# Designing a helical minibinder against Cmr5

A phenylalanine sits in the middle of this site, on a helix, among other aromatic and aliphatic side chains. It belongs to the target, the CRISPR type III-B/RAMP module-associated protein Cmr5 from the Asgard group, possibly represented here by one domain.

Target sequence: MKILNFDEILKDYKGLTEIFKDKKLAQFGDNFINFIYSLAKSLVLKSPEGWKVSANVLAQALRESDLRKYAPKRASSHDIGDFAEALTAYTWLSKKITLEEATEILSKNLEGGIFADIKKEERTAIIAFTELFRKIKEKLDLK

Starting binder, 73 residues: MRESFEERFFRFLEAFLRRILRQLRRGERISRQDQSFLQQFRFFFAFLIDDGEISPERARKLKALLRKIRRFQ

Predicted complex (target, then binder):
């Protein structure tokens, strides 16, 4: 298999508006988010757990990390969730955060969480993704 | 006994793939949850190597396990 160079496949984004609008980047980010969450949760529970992170969890975490202000005022929760996915993908593909670093942030903030109930897991996941998005905000040098 | 997050991370991945391979060799069914995780791992594995997040030795071990699993698919 040929080694992939992220710099050769990642678009030149002129600003966050282009990232917000890139639905293919958000689709890639959806896969990445689900992978790192599943990996982080599996490390905490010490067994394989595959999960799909809801748009509600991501949208709320983006609000709590004070990143909502970089999306259009009228954007829906679905659009905000997509934005979170696209931002995360961009940060990883541009090599500003590693998969290991992202997974560690999530696992540290999932530790001691409640996973037996969907609503309680969503609250736990919101906390974890809030911390990840705060790190992404820092890595992207955003206010 | 202290173990770095990096060591736990890759030890978990190796153990997961070895368990999947044992199940396949016994003719056992892989759960949908495990199939989903395996698919996601395969998708991202090339990027992990490219980023240098996986040492050459660890990459070799994981590649060998993935190759063996692929023979059942």
């Amino acid at each position: 298999m040929k080694i992939l160079n992220f710099d050769e496949i990642l678009k030149d984004y002129k600003g966050l508006t282009e990232i917000f609008k890139d639905k293919k980047l958000a689709q890639f980010g959806d896969n990445f988010i689900n992978f790192i969450y599943s990996l982080a949760k599996s490390l905490v529970l010490k067994s394989p757990e595959g999960w799909k992170v809801s748009a509600n969890v991501l949208a709320q975490a983006l609000r709590e990390s004070d990143l909502r202000k970089y999306a259009p005022k009228r954007a829906s929760s679905h659009d905000i969730g997509d934005f979170a996915e696209a931002l995360t993908a961009y940060t990883w593909l541009s090599k500003k955060i590693t998969l290991e670093e992202a997974t560690e942030i999530l696992s540290k903030n999932l530790e001691g969480g409640i996973f037996a109930d969907i609503k309680k897991e969503e609250r736990t996941a919101i906390i974890a993704f809030t911390e990840l998005f705060r790190k992404i905000k820092e890595k992207l040098d955003l206010k | 006994m202290r173990e770095s997050f990096e060591e736990r991370f890759f030890r978990f991945l190796e153990a997961f793939l070895r368990r999947i391979l044992r199940q396949l060799r016994r003719g056992e069914r892989i759960s949908r949850q495990d199939q989903s995780f395996l698919q996601q791992f395969r998708f991202f594995f090339a990027f992990l190597i490219d980023d240098g997040e996986i040492s050459p030795e660890r990459a070799r071990k994981l590649k060998a396990l993935l190759r063996k699993i692929r023979r059942f698919q």

The structures and binding outcomes here were all computed, and only experiments could confirm them.

That phenylalanine is target F35. At the start, the binder's second helix covered it and target F28 and W92, while the first lay across target L39, L43, P48 and L99. Each round was built on the best design so far and compared with it.

## Round 1: F to W at position 37

This variant looked like neither a better nor a worse binder in the prediction, and was not kept. Binder F37, on helix 2, had rested against target F35, S38 and L39. Tryptophan held F35 and S38 but lost L39, so the larger ring apparently added little.

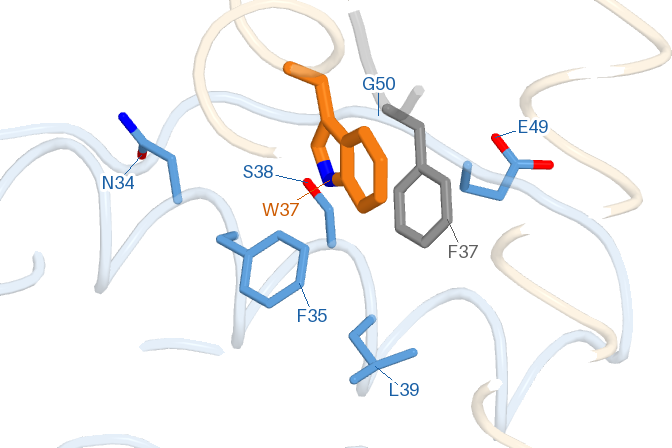
F to W at position 37 near target F35, S38 and L39, with the old side chain gray, the new one orange and target residues blue. Throughout, dashed lines are the polar contacts of just the one model drawn; the description keeps to bonds found in a majority of the models.

## Round 2: F to Q at position 10, R to N at 19, F to Y at 47, E to R at 53

The prediction classed this set as affinity-reducing. Binder F10 had no steady contact, R19 had touched target P48, and F47 had filled a pocket of target L4, F6, I9, F28 and W92. Binder E53, in a loop, had hydrogen-bonded to the backbone of target L99 and E100. The variant could not be placed reliably, leaving the responsible edit unknown.

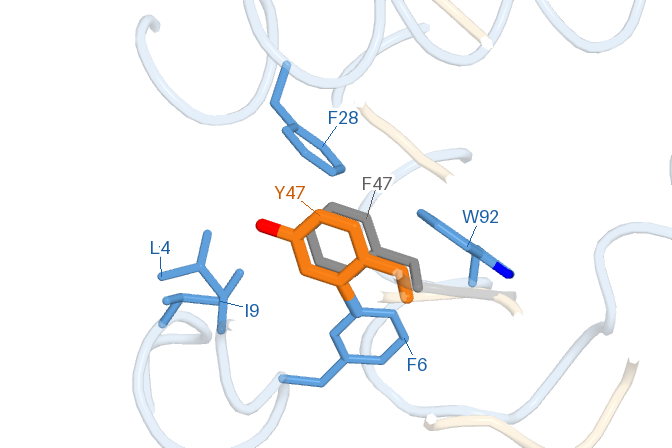
F to Y at position 47 beside target L4, F6, I9, F28 and W92.

## Round 3: F to Y at position 12, F to W at 16, L to V at 48, D to G at 50

It seemed from the model that this variant bound less strongly. Binder F12 had spanned target L39, S42, L43, S47 and P48, while binder F16, L48 and D50 had touched target P48, L99 and I3, respectively. No dependable complex emerged. Bulkier rings on helix 1 or a flexible glycine in helix 2 could have contributed.

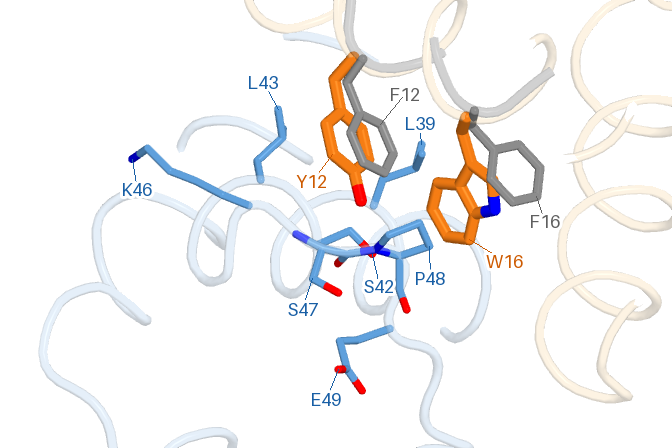
F to Y at position 12 and F to W at 16, near target L39, L43 and P48.

## Round 4: F to N at position 47, E to R at 53

This pair was likely a large setback for predicted binding. Asparagine is small and polar, a poor chemical match for the greasy pocket that binder F47 had occupied. The charge reversal at 53 came with it, though, and without a reliable bound structure neither could be singled out.

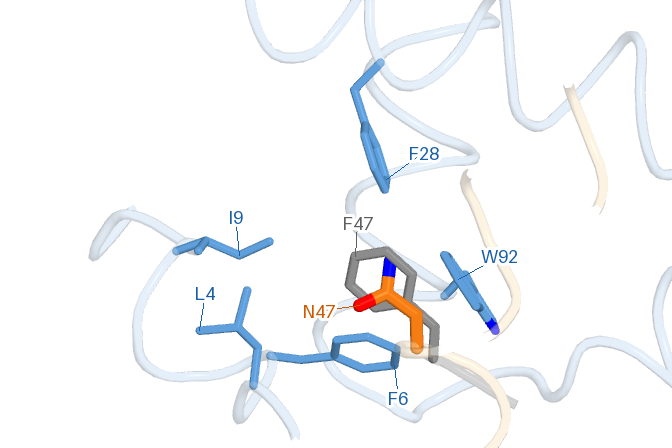
F to N at position 47 among target F6, I9, F28 and W92.

## Round 5: E to Q at position 6

The modelled variant looked about as good a binder as the best design so far, which stayed unchanged. Binder E6, on helix 1, had sat close to target E100, acid beside acid. Glutamine kept the contact without the charge, suggesting that the repulsion had cost little.

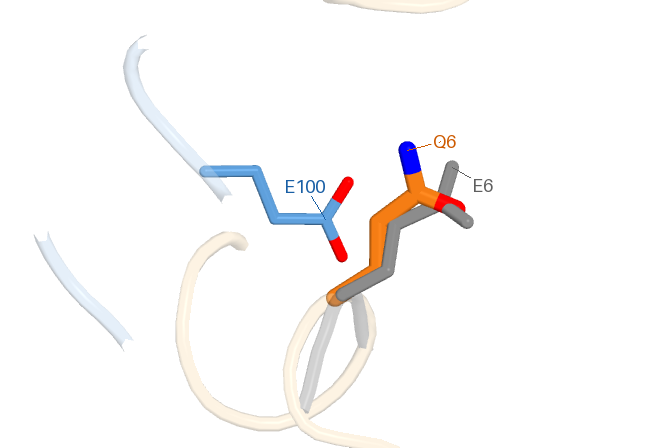
E to Q at position 6 beside target E100.

## Round 6: F to V at position 12, F to L at 16, Q to D at 40, E to D at 53

These edits came out as affinity-reducing in the calculation. They removed two binder rings from around target P48, put a charge where binder Q40 had met target F35, and shortened the acid near target L99. The variant's placement was too uncertain to show which mattered.

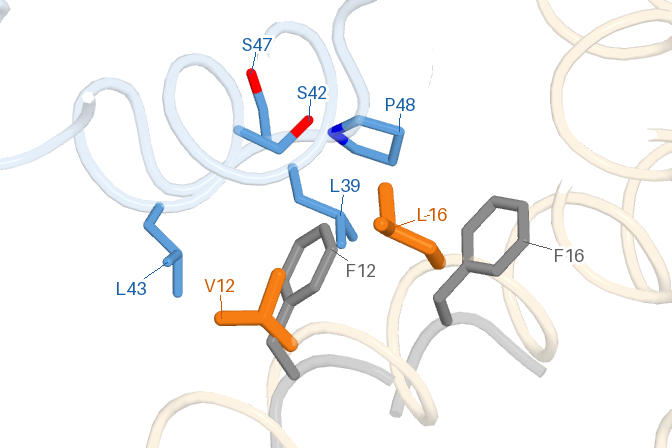
F to V at position 12 and F to L at 16, near target L39, L43 and P48.

## Round 7: Q to G at position 33, F to I at 41

This variant seemed to bind more strongly in the prediction and became the best design so far. Binder Q33 had grazed target G50, and glycine grazed both G50 and W51. Binder I41 touched target F35 more lightly than phenylalanine had.

Elsewhere, binder F9 reached target F35 and binder R19 hydrogen-bonded to the backbone of target P48, although binder L48 lost target L99. Trimming the two side chains may have let the helices settle differently.

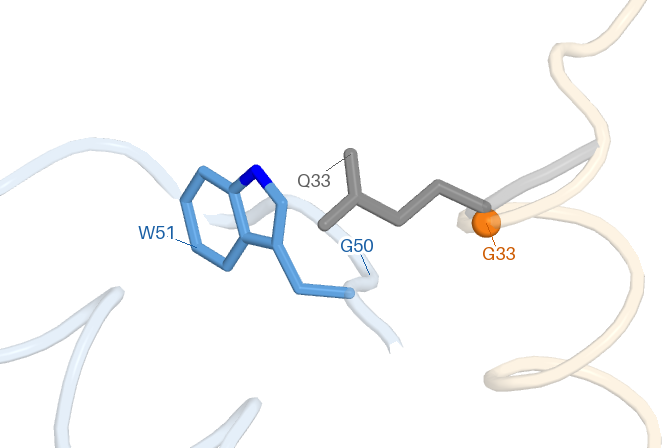
Q to G at position 33 near target G50 and W51, with the old binder laid onto the new pose.

## Round 8: F to Y at position 47, D to V at 50

The pair was likely an improvement in computed binding, and both edits were carried forward. Just before this round, binder F47 had contacted target F6, I9, F28 and W92. Tyrosine kept those and added L4 and L93. Binder D50 had brushed target L4, and valine brushed F6 too. A longer aromatic and an uncharged neighbor plausibly suited this hydrophobic corner, though their shares could not be separated.

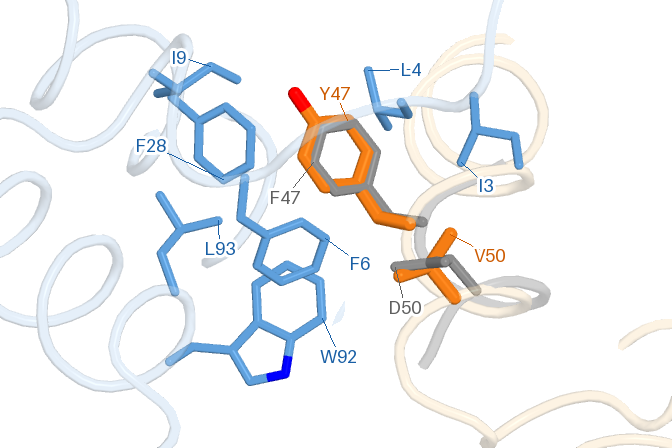
F to Y at position 47 and D to V at 50, near target L4, F6, W92 and L93.

## Round 9: Q to D at position 40

The aspartate variant looked like a better binder in the model and was adopted. Binder Q40 had lain against target N34 and F35, hydrogen-bonding to the F35 backbone. Aspartate gave up that bond and sat against N31 and F35, while binder S36 gained target K52. The shorter side chain may have fitted this polar edge better, but the contacts did not fully explain the gain.

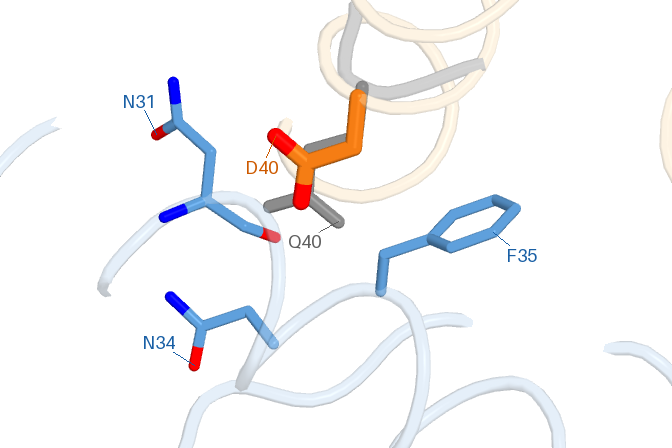
Q to D at position 40 beside target N31, N34 and F35.

## Round 10: F to Q at position 16, D to V at 51, G to E at 52

The predicted classification was strongly affinity-reducing. Binder F16 had covered target P48 and E49, binder D51 had formed a salt bridge with target K95, and binder G52 had no steady partner. The edits removed both a ring against proline and a charge pair, and no trustworthy pose resulted.

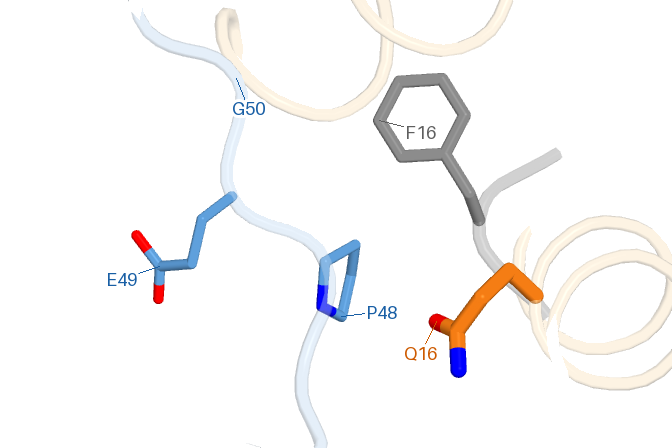
F to Q at position 16 near target P48, E49 and G50.

## Round 11: F to M at position 9, D to V at 51

It seemed that this variant bound far less strongly, as modelled. Binder F9 had bridged target F35, L39 and L99, whereas methionine reached only L39. Binder V51 traded the salt bridge to target K95 for contact with target F6. Losing the central ring was a plausible cause, though it was not tested alone.

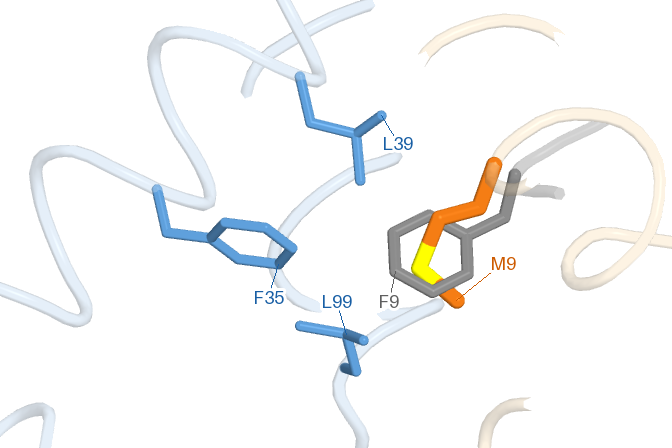
F to M at position 9 among target F35, L39 and L99.

## Round 12: G to F at position 33, F to W at 37, D to Q at 40, I to L at 41

This set was likely a major setback for predicted affinity. Binder F33 pressed on target E49 and G50, which position 37 lost on becoming tryptophan. Binder Q40 only skimmed target N31 and F35, where aspartate had sat firmly, and position 41 still just grazed F35. Backbone hydrogen bonds to target P48 and G50 vanished, suggesting that added bulk had disturbed the fit along that loop.

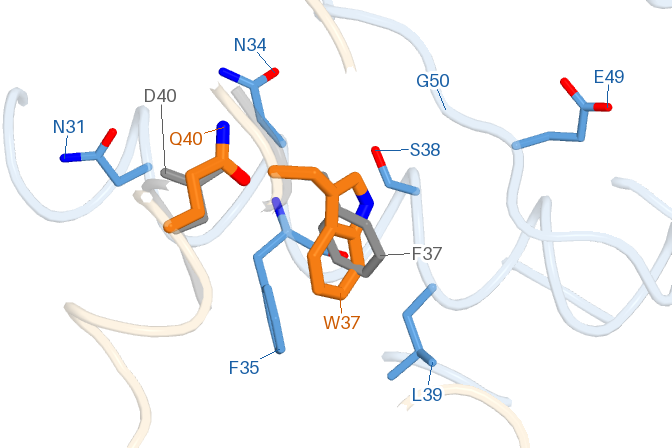
F to W at position 37 and D to Q at 40, near target N31, F35, E49 and G50.

## Round 13: F to L at position 9, I to F at 41, F to Y at 44, Y to V at 47

The computed variant looked like a much worse binder. Binder L9 kept only target L39, and F41 made no steady contact. Binder F44 had nestled among target F28, N31, F32, F35 and W92, but tyrosine retained only F35, perhaps because its hydroxyl was hard to bury. Binder V47 held target F6 and W92 and picked up F32 and F35, but lost I9, F28 and L93.

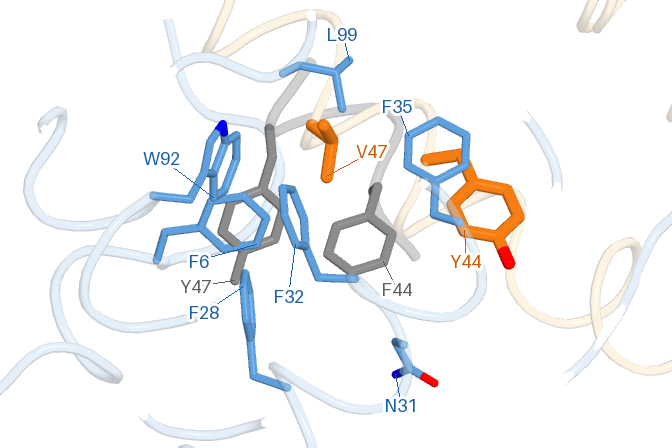
Y to V at position 47 and F to Y at 44, near target F28, F32, F35 and W92.

## Round 14: F to Q at position 16, D to V at 51

The calculation classed this pair as sharply affinity-reducing, with no reliable complex. It repeated round 10 without the glutamate at 52, so that edit was not needed for the drop. Binder F16's cover over target P48 and binder D51's bridge to target K95 remained the suspects.

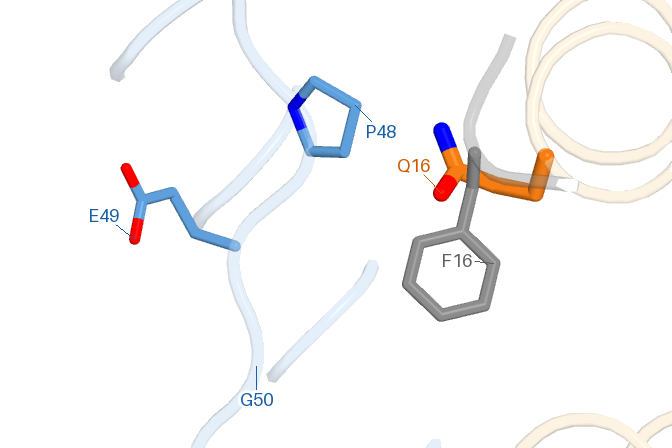
F to Q at position 16 beside target P48 and E49.

## Round 15: F to Q at position 16, F to L at 43, F to M at 44, Y to F at 47

Predicted binding seemed far weaker, and the variant had no convincing placement. Binder F43, F44 and Y47 had all touched target F28, so much of the aromatic packing changed at once. Glutamine at 16 had now accompanied a large drop even with binder D51 intact, hinting that target P48 preferred a ring.

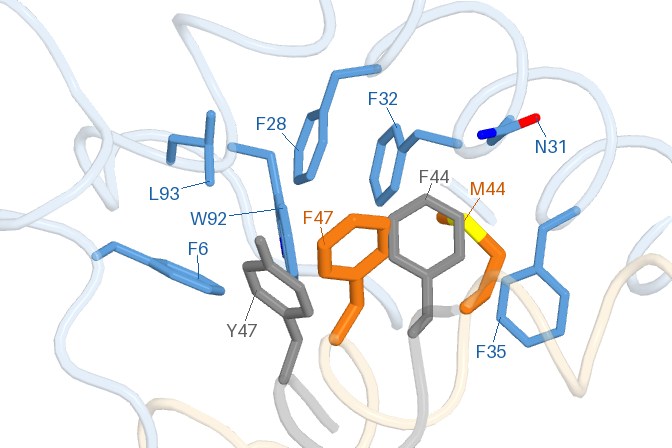
Y to F at position 47 and F to M at 44, near target F28, F32 and W92.

## Round 16: F to V at position 12, S to N at 36, G to E at 52

This trio was likely an improvement by the prediction, and became the best design so far. Binder V12 kept target S42, L43 and P48 and exchanged K46 for L39, while binder A15 gained target P48. Binder N36 touched target K52 more lightly than serine had and brushed N34. Binder E52 reached target L99, which glycine had not. The smaller valine may have let helix 1 sit closer, but no edit was isolated.

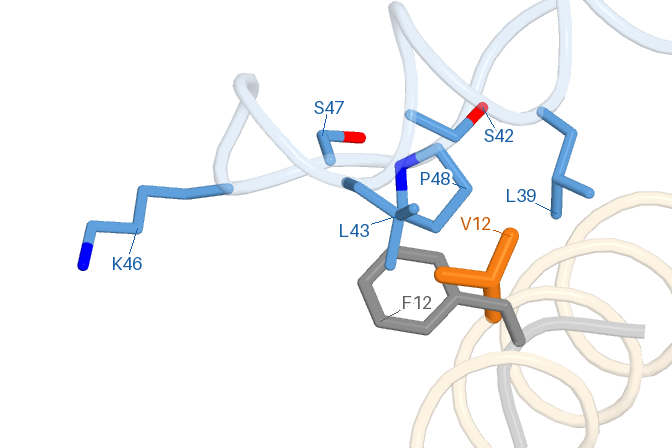
F to V at position 12 near target L39, S42, L43 and P48.

## Round 17: N to Q at position 36, D to L at 51

This looked like a far worse binder in the model. Binder Q36 lost its light contacts with target N34 and K52. Binder L51 replaced the salt bridge with packing against target F6, W92 and K95, but the whole binder shifted, and its F9 lost target F35. Leucine may have been too long to fit without that movement.

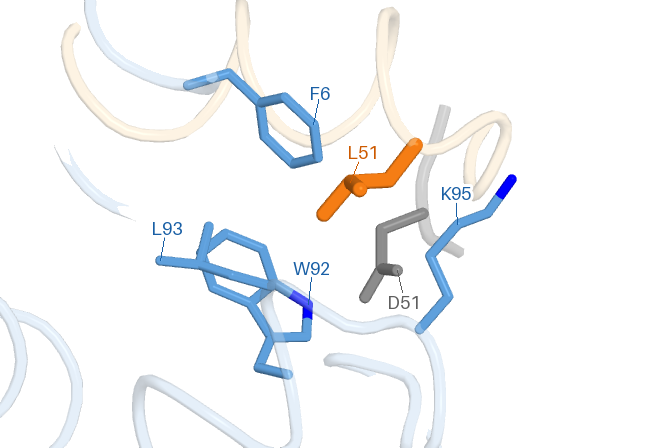
D to L at position 51 near target F6, W92 and K95, with the old binder laid onto the new pose.

## Round 18: A to P at position 15, F to L at 16, F to R at 37, F to Y at 44

The computed classification was heavily affinity-reducing, and no dependable pose was found. Binder A15 and F16 had both met target P48, and proline tends to break helices. Arginine brought a charge to where binder F37 had covered target F35, and tyrosine added a hydroxyl to the hydrophobic site around binder F44. Any of these could have hurt.

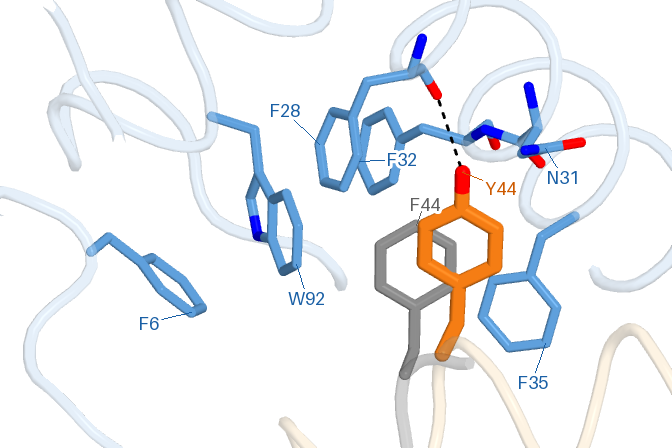
F to Y at position 44 among target F28, F32, F35 and W92.

## Round 19: R to K at position 8, R to K at 19, F to L at 44, D to V at 51

The variant seemed to bind more strongly in the prediction, and all four edits were kept. Binder K8 held target L43 but lost the salt bridge to target E104, while binder K19 preserved the bond to target P48's backbone. Binder L44 touched target F28, F32 and F35, giving up F6, N31 and W92. Binder V51 took up target F6 and W92, with a backbone hydrogen bond to K95 replacing the salt bridge.

The two hydrophobic edits may have complemented each other. Valine at 51 was evidently tolerable here, which cast more suspicion on its earlier partners, glutamine at 16 and methionine at 9.

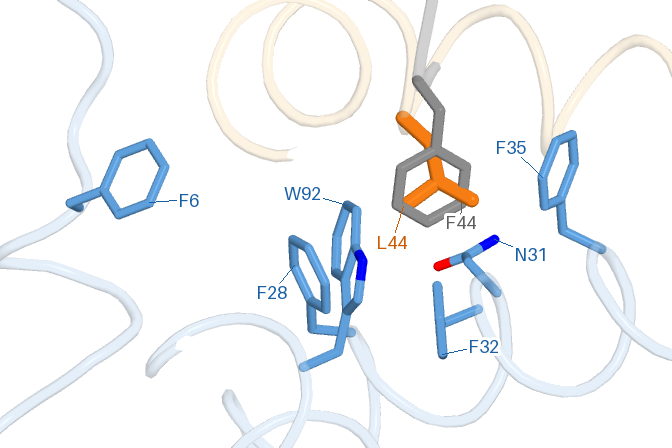
F to L at position 44 near target F28, F32 and F35.

## The resulting design

The best design overall carried the edits from rounds 7, 8, 9, 16 and 19. It was predicted to bind far better than the start, with a confidently modelled interface.

Final sequence: MRESFEEKFFRVLEAFLRKILRQLRRGERISRGDQNFLQDIRFLFAYLIVVEEISPERARKLKALLRKIRRFQ

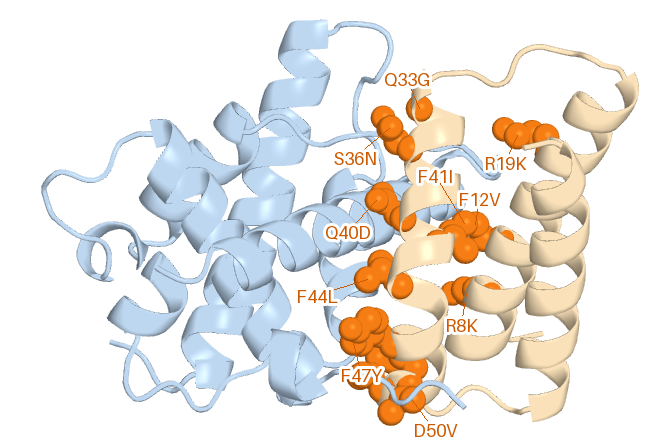
The whole final complex, with the target pale blue, the binder pale orange and side chains that differ from the start as orange spheres.

## What this target wants from a binder

The predictions favored a hydrophobic core around target F35, made of binder F9, L13, F37, I41, L44 and L48. They also favored an aromatic at binder 47, ultimately tyrosine, in the pocket of target L4, F6, I9, F28 and W92, with valines at 50 and 51 beside it. Binder F5 covered target L99, and binder F16 covered target P48.

Smaller side chains did well at binder 12, 33, 41 and 44, though always in combination. At the rim, the models favored aspartate at binder 40 beside target N31, the only gain traced to a single edit. The final model also had binder K19 and D34 bonding to the backbone of the target's P48 to G50 loop, binder E52 bonding to target W92 and L99, and binder E53 pairing with target K95.

The predictions disfavored every variant that replaced binder F9 or F16, put tyrosine at 44, or removed the ring at 47. They also went against those with a bulky residue at 33, leucine at 51 or proline in helix 1. All of these came with other edits, so they are cautions to test individually.